# A minibinder against a universal stress protein

The target, a universal stress protein from Burkholderiales (possibly a single domain of it): MYQRILVPIDGSAASEQGLNEAIRIAKAVHARLRLIHVVDELSFAFTVSAYRYQAGELLDLLRKDAEKLLLTALEKVKAADVEADTVLYENLDKTVKQRVLDESLSWKADLIVIGTHGRRGANRLLLGSSAEGIMRGATVPVLLVRAPEETS

The starting design, a 92-residue minibinder: QRRRRSREGTLVLINFDKKSNKAAILTFDFENGEEEREEVDKEEAEERLDELLEQYVMVLVAPIDWDDPEAVRKAARVLRLIIEYFRLRLRQ

Modelled complex:
């Protein structure tokens, strides 16, 4: 029976390092990946309200960027001969951590692989609030992967 | 002074006990064939997580409900697969 590895993708270098490690694991143990991205539309909704942007146009841009992000990641996984699919969440009703936890349960993930440092910076170790929430709420093991640094 | 373990040859596992304020930090050094186990409070384990990620690059975090044998078996199965992955990685 194949193992199921859930990999959150957010476009950061840390997220890409997590994906790289998930690919290596999946090749070694014959697992399949599900790549998940959750669009944070709440922060953009505040921007629309403050500056009177048209929300539909901003949501379309967010969706297009998210779709491109997942497609690029999926192409990388398939180029390594690893089975994978994607799921995109753009609903405002739940946080990033809740969507990842819900997906882990519904898809019956065996492992969640998370890259650390989000988009805050490559020179600082920082376990983001979403990663911490996923770790605390998960009912399956979580592998945390940090991008290597040459200076420390 | 403590000797530094291989970043890529070491698996660090933190088991968070679901019901108590306890966690265990386990270190598997596959290059030297050494294991270490340390029991700490959850807060200490969380404080050390950034340091461990800096030192070893990868940390496996597992929630453990010791009263639920199926949860224990699932976590053990994943641990065995990750251990096998580390062993295969080192042979190359």
């Amino acid at each position: 029976m194949y193992q199921r590895i859930l990999v959150p993708i957010d476009g950061s270098a840390a997220s890409e390092q997590g994906l790289n490690e998930a690919i290596r694991i999946a090749k070694a143990v014959h697992a399949r990946l599900r790549l998940i991205h959750v669009v944070d539309e709440l922060s953009f909704a505040f921007t629309v309200s403050a500056y009177r942007y048209q929300a539909g146009e901003l949501l379309d841009l967010l969706r297009k960027d998210a779709e491109k992000l997942l497609l690029t990641a999926l192409e990388k996984v398939k180029a390594a001969d690893v089975e994978a699919d994607t799921v995109l969440y753009e609903n405002l009703d739940k946080t990033v951590k809740q969507r990842v936890l819900d997906e882990s349960l519904s898809w019956k993930a065996d492992l969640i692989v998370i890259g650390t440092h989000g988009r805050r910076g490559a020179n600082r170790l920082l376990l983001g609030s979403s990663a911490e929430g996923i770790m605390r709420g998960a009912t399956v093991p979580v592998l945390l992967v940090r991008a290597p640094e040459e200076t420390s | 002074q403590r000797r530094r373990r291989s970043r890529e040859g070491t698996l660090v596992l933190i088991n968070f006990d679901k019901k108590s304020n306890k966690a265990a930090i386990l270190t598997f050094d596959f290059e030297n064939g050494e294991e270490e186990r340390e029991e700490v409070d959850k807060e200490e384990a969380e404080e050390r997580l950034d340091e461990l990620l800096e030192q070893y690059v990868m940390v496996l975090v597992a929630p453990i409900d010791w009263d639920d044998p199926e949860a224990v078996r699932k976590a053990a199965r994943v641990l065995r697969l990750i251990i096998e992955y580390f062993r295969l990685r080192l042979r190359q």

The site centred on a target strand running from Val142 to Arg146, which paired with strand 4 of the binder. Binder helix 1 lay against the target's Met135 and Arg136, while helix 2 reached the target helix bearing Glu21, Arg24 and Ile25. All structures and outcomes here came from computer prediction, and none was measured in a laboratory.

## The two helices

The first variant combined F16Y, D50F, V59I and Y85R. Phe16 had no lasting target contact, Asp50 grazed target Leu125 and Leu127, and Val59 shared a backbone hydrogen bond with target Leu144. Tyr85 hydrogen-bonded to target Glu21 and leaned on Arg24 and Ile25 beside it. Predicted affinity fell relative to the start. Phe50 met target Leu126 and Leu127, and Ile59 kept the backbone bond. Arg85 formed a salt bridge with target Glu21, but the binder's Arg89 lost its own. A positive charge beside target Arg24 may also have been costly.

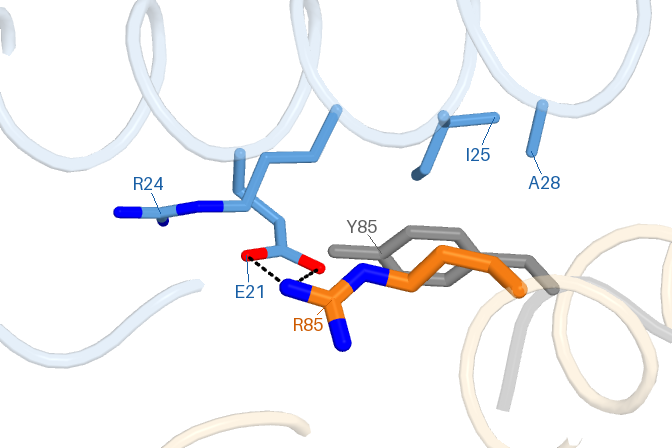
Y85R with target Glu21, Arg24, Ile25 and Ala28, showing the old side chain in gray, the new in orange and the target's residues in blue. These views use one predicted model apiece and draw its polar contacts as dashes; the text follows the consensus of the predictions, so the two can differ.

The single replacement L49I altered a helix 1 leucine that rested against target Met135 and Leu144. The modelled interface improved, and the variant became the running best. Ile49 retained only the Met135 contact, so the contacts did not explain the gain; its branched shape may simply have fitted better.

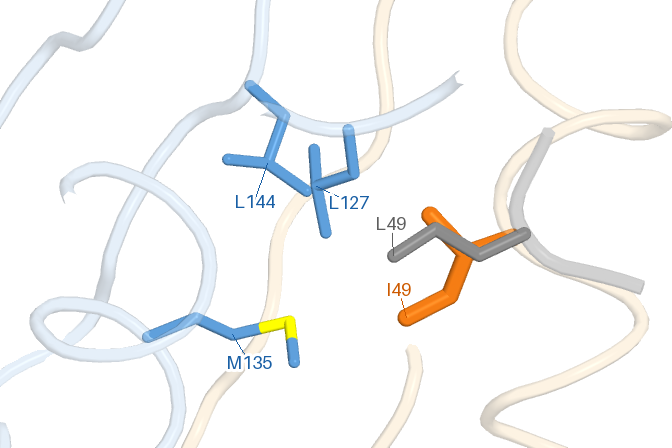
L49I near target Leu127, Met135 and Leu144.

Next came E51Q, E54D, P63L and Y85E. Glu51 brushed target Arg119, Glu54 formed a salt bridge with it, and Pro63 sat against target Thr139 and Val140. Tyr85 covered the target helix from Glu21 to Ala28. This variant was expected to be a much weaker binder, and it could not be placed reliably. Exchanging an aromatic ring for an acid beside target Glu21 was one plausible cause among the four.

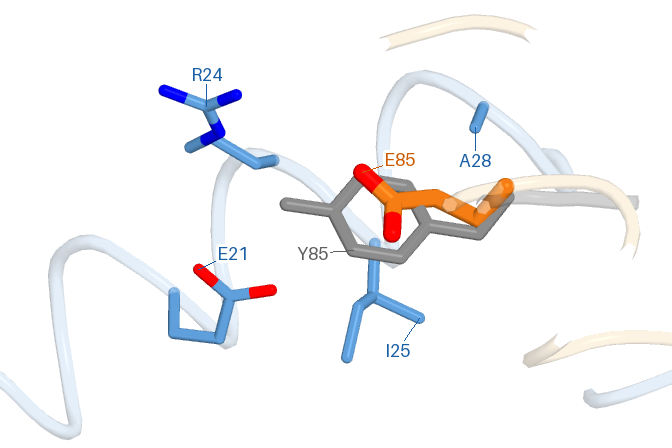
Y85E with target Glu21, Arg24, Ile25 and Ala28.

R77Q and L88D both fell in helix 2, where Arg77 just reached target Gln3 and Leu88 lay on target Ala28. The calculation disfavored the pair. Neither new residue held a lasting contact, and Leu53 parted from target Arg146. Aspartate was probably a poor partner for the alanine's methyl group.

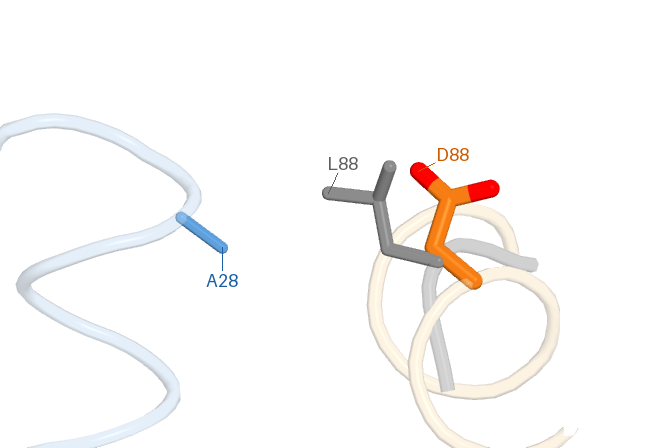
L88D beside target Ala28.

## The paired strand and its flanks

Another variant carried D50A, E54K, V59T and L88V. Asp50 skimmed target Arg119 and Leu127, Glu54 paired with target Arg119, Val59 bonded to the backbone of target Leu144, and Leu88 touched target Ala28. The modelled interface deteriorated sharply, leaving no dependable binding arrangement. Lys54 could have turned attraction to the arginine into repulsion, although any of the replacements might have contributed.

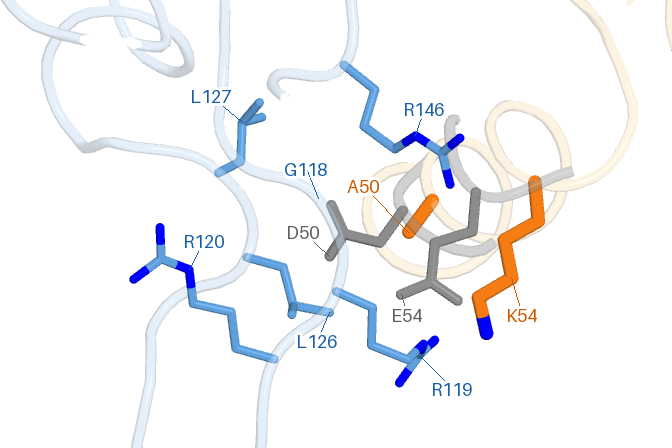
E54K and D50A, overlaid on the earlier design's pose, near target Arg119, Arg120, Leu127 and Arg146.

L53I, V57T, L60W and L81N were then tried together. Leu53 contacted target Leu144 and Arg146, and Val57 made a backbone hydrogen bond to the latter. Leu60 rested on target Pro141 and Leu143, and Leu81 on target Gln3 and Val29. Predicted affinity dropped steeply, and the position of the binder became uncertain. Changing the shape or polarity of so many hydrophobic residues probably disrupted the fit.

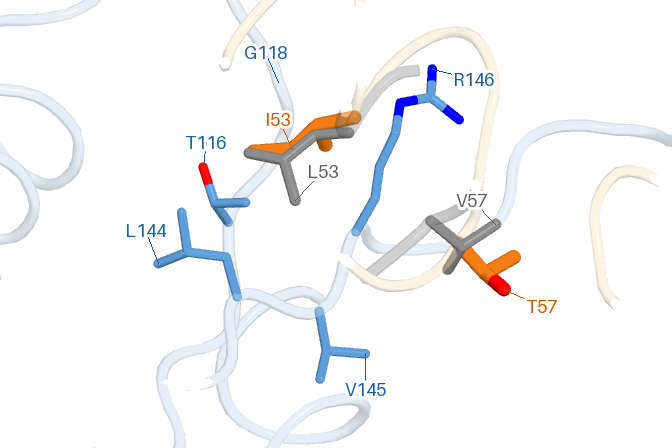
L53I and V57T with target Thr116, Leu144, Val145 and Arg146.

V59T was also tested alone, at the strand position whose backbone bonded to target Leu144. The calculation strongly disfavored it and gave no trustworthy complex. Threonine is close to valine in shape but has a hydroxyl in place of a methyl group, so this position seemed to need a nonpolar side chain. This replacement could by itself have accounted for the earlier loss in the variant containing it.

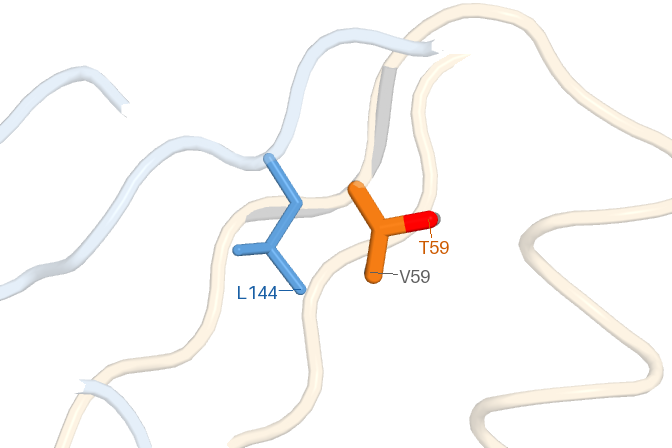
V59T beside target Leu144.

## Around target Arg146 and Asp110

The following variant brought together D50G, L52A, E54D and V78T. Asp50 lay at the fringe of target Arg119 and Leu127, Leu52 had no regular partner, and Glu54 held its salt bridge to target Arg119. Val78 nestled against target Asp110, Leu111 and Pro141. Expected to be a stronger binder, this variant became the running best.

Gly50 grazed target Arg124, while Asp54 lay against that arginine and made a backbone hydrogen bond with target Arg146. Thr78 hydrogen-bonded to target Gln3, suggesting that a small polar residue suited this edge. Helix 2 also gained contact with target Pro141 through Leu79 and with Leu111 through Ile82, while losing some with the target helix. No one replacement could be credited.

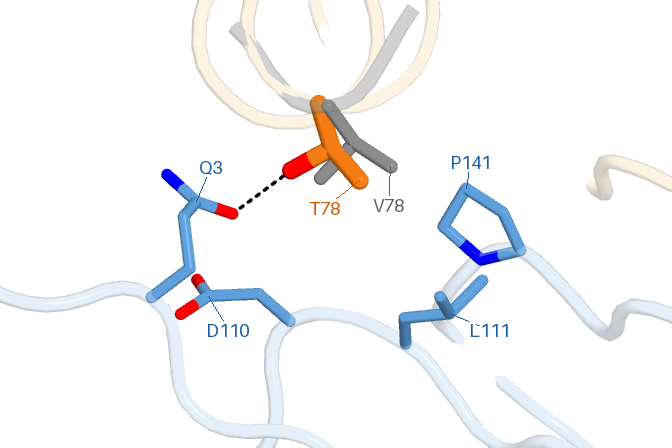
V78T among target Gln3, Asp110, Leu111 and Pro141.

D54N, Y56E, L60V and T78K followed. Asp54 engaged target Arg124 and Arg146, Tyr56 lightly touched target Arg146, Leu60 lay on target Leu143, and Thr78 met target Gln3 and Asp110. Predicted affinity fell a long way. Lys78 gained a salt bridge to target Asp110 and a backbone bond to target Tyr2. However, Asn54 left target Arg124, the shorter Val60 only skimmed the target strand, and Val57 lost its backbone bond to target Arg146. Looser strand pairing probably outweighed the new polar contacts.

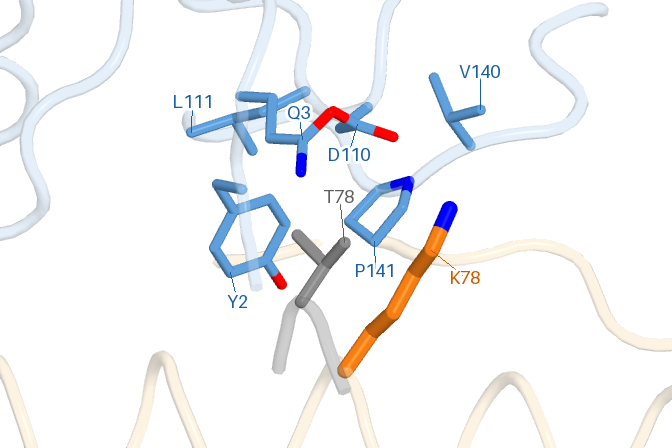
T78K near target Tyr2, Gln3, Asp110 and Pro141.

L53Y and L60K changed two leucines. Leu53 touched target Leu127 and Leu144 and made a backbone bond with target Arg146, while Leu60 covered target Leu143. The variant was expected to bind far more weakly, and no reliable docking emerged. Tyrosine may have been too bulky, or lysine too polar for the surface beneath it.

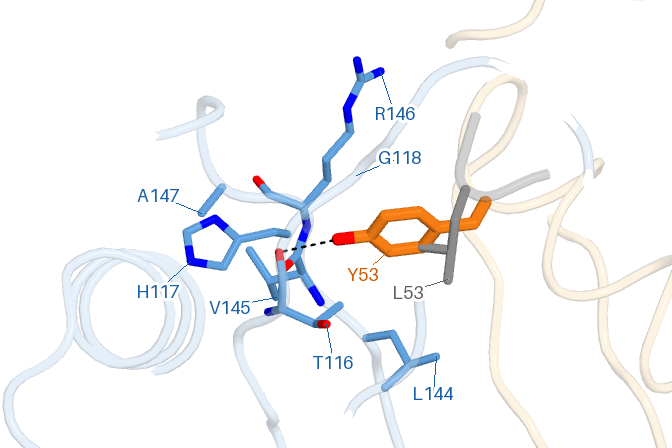
L53Y with target Thr116, Leu144, Val145 and Arg146.

## The contact with target Arg136

E46P was paired with R77Q. Glu46 formed a salt bridge with target Arg136, and Arg77 brushed target Met1 and Gln3. The modelled interface deteriorated. Gln77 settled against target Met1, but Pro46 scarcely reached target Arg136. Proline removed the charge and may have strained helix 1, though R77Q, present in an earlier disfavored variant too, could have shared the blame.

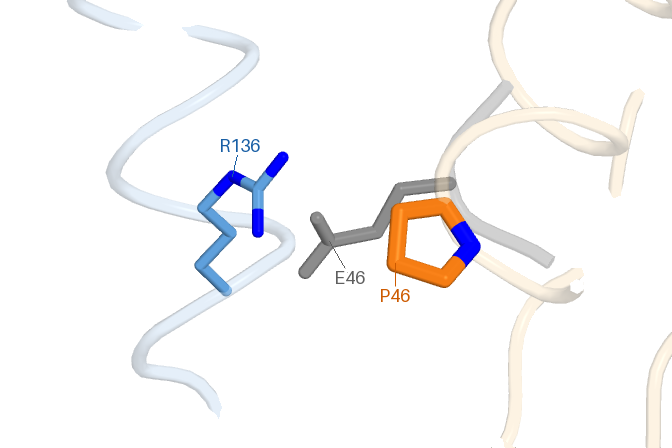
E46P beside target Arg136.

F16Y and E46D altered the same salt-bridging glutamate and a phenylalanine with no lasting target contact. Predicted affinity rose, making this the running best. Asp46 kept the bridge to target Arg136, and Tyr16 remained out of contact. Elsewhere, Thr78, Ile82 and Tyr85 gained contact with target Pro141, Ile25 and Glu21 respectively, while Phe86 left target Leu143. The shorter acid may have helped the binder settle, but its effect was not separated from that of F16Y.

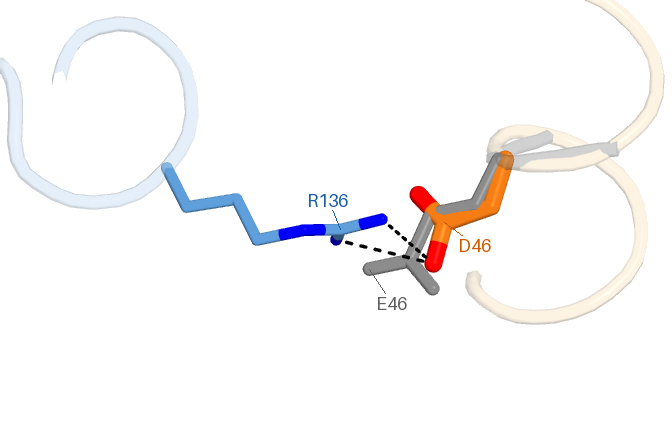
E46D beside target Arg136.

## Strand 4 and the approach to it

M58L replaced a methionine lying against target Glu21, Leu143 and Val145. The calculation disfavored it by a wide margin. Leu58 touched the same residues, so the contacts offered no explanation. Methionine's flexible, unbranched chain perhaps fitted where a branched one could not.

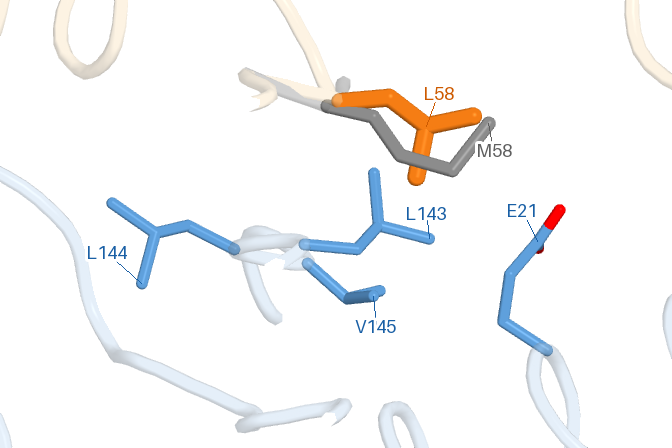
M58L with target Glu21, Leu143, Leu144 and Val145.

In the variant with E51D, D54L, Y56L and L81A, Glu51 had no persistent partner to lose. Asp54 hydrogen-bonded to the backbone of target Arg119 and made a backbone bond with target Arg146, Tyr56 grazed target Arg146, and Leu81 touched target Gln3. Predicted affinity plunged, and the complex could not be modelled with confidence. Losing the acid near the arginines, or trimming Leu81, might have been responsible.

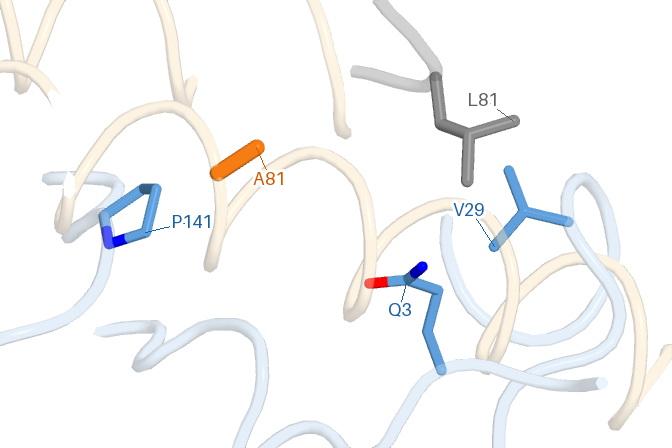
L81A, overlaid on the earlier design's pose, near target Gln3, Val29 and Pro141.

G50R and Y56P changed residues in only light contact with target Arg119 and Arg146 respectively. The modelled interface deteriorated greatly. Arg50 formed a salt bridge with target Glu132 but came close to the like charge of target Arg136. Pro56 made no lasting contact, Val57 lost its backbone bond to target Arg146, and Met58 left target Leu143. Proline may have bent the loop leading into the strand.

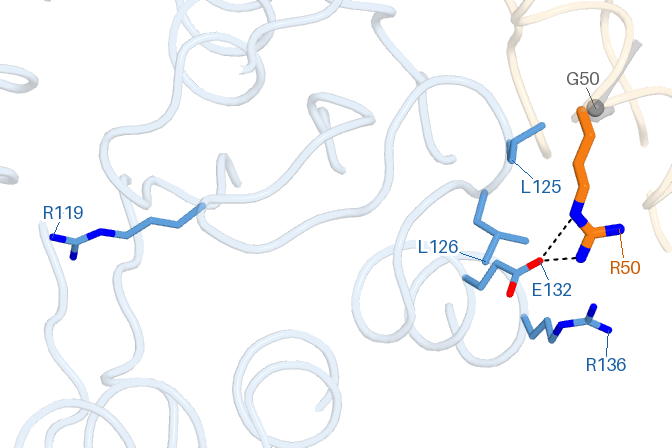
G50R near target Arg119, Leu125, Glu132 and Arg136.

## What this target wants

The best design overall carried F16Y, E46D, L49I, D50G, L52A, E54D and V78T. It was expected to be a much stronger binder than the start, and its interface was predicted with confidence.

Its sequence: QRRRRSREGTLVLINYDKKSNKAAILTFDFENGEEEREEVDKEEADERIGEALDQYVMVLVAPIDWDDPEAVRKAARTLRLIIEYFRLRLRQ

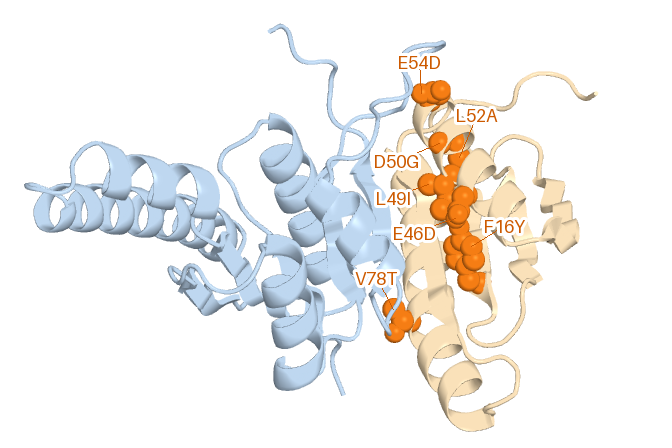
The whole final complex, with the target in pale blue, the binder in pale orange and side chains that differ from the start as orange spheres.

The predictions favored a hydrophobic strand, with the backbones of Val57, Val59 and Val61 bonded to target Arg146, Leu144 and Val142. Single replacements gave the clearest preferences: methionine over leucine at 58, valine over threonine at 59, and isoleucine over leucine at 49, against target Met135.

Combined replacements gave more tentative guidance. The favored designs kept leucines at 53, 60 and 81, aspartate at 46 facing target Arg136, aspartate at 54 near target Arg119, and threonine at 78 beside target Gln3. Tyr85 spread across the target helix, with Arg89 pairing with target Glu21.

The calculations argued for avoiding polar side chains at 59 and 60, prolines at 46 and 56, and positive charges at 50, 54 and 85, near the target's arginines. A new salt bridge did not improve predicted binding when the strand pairing loosened with it.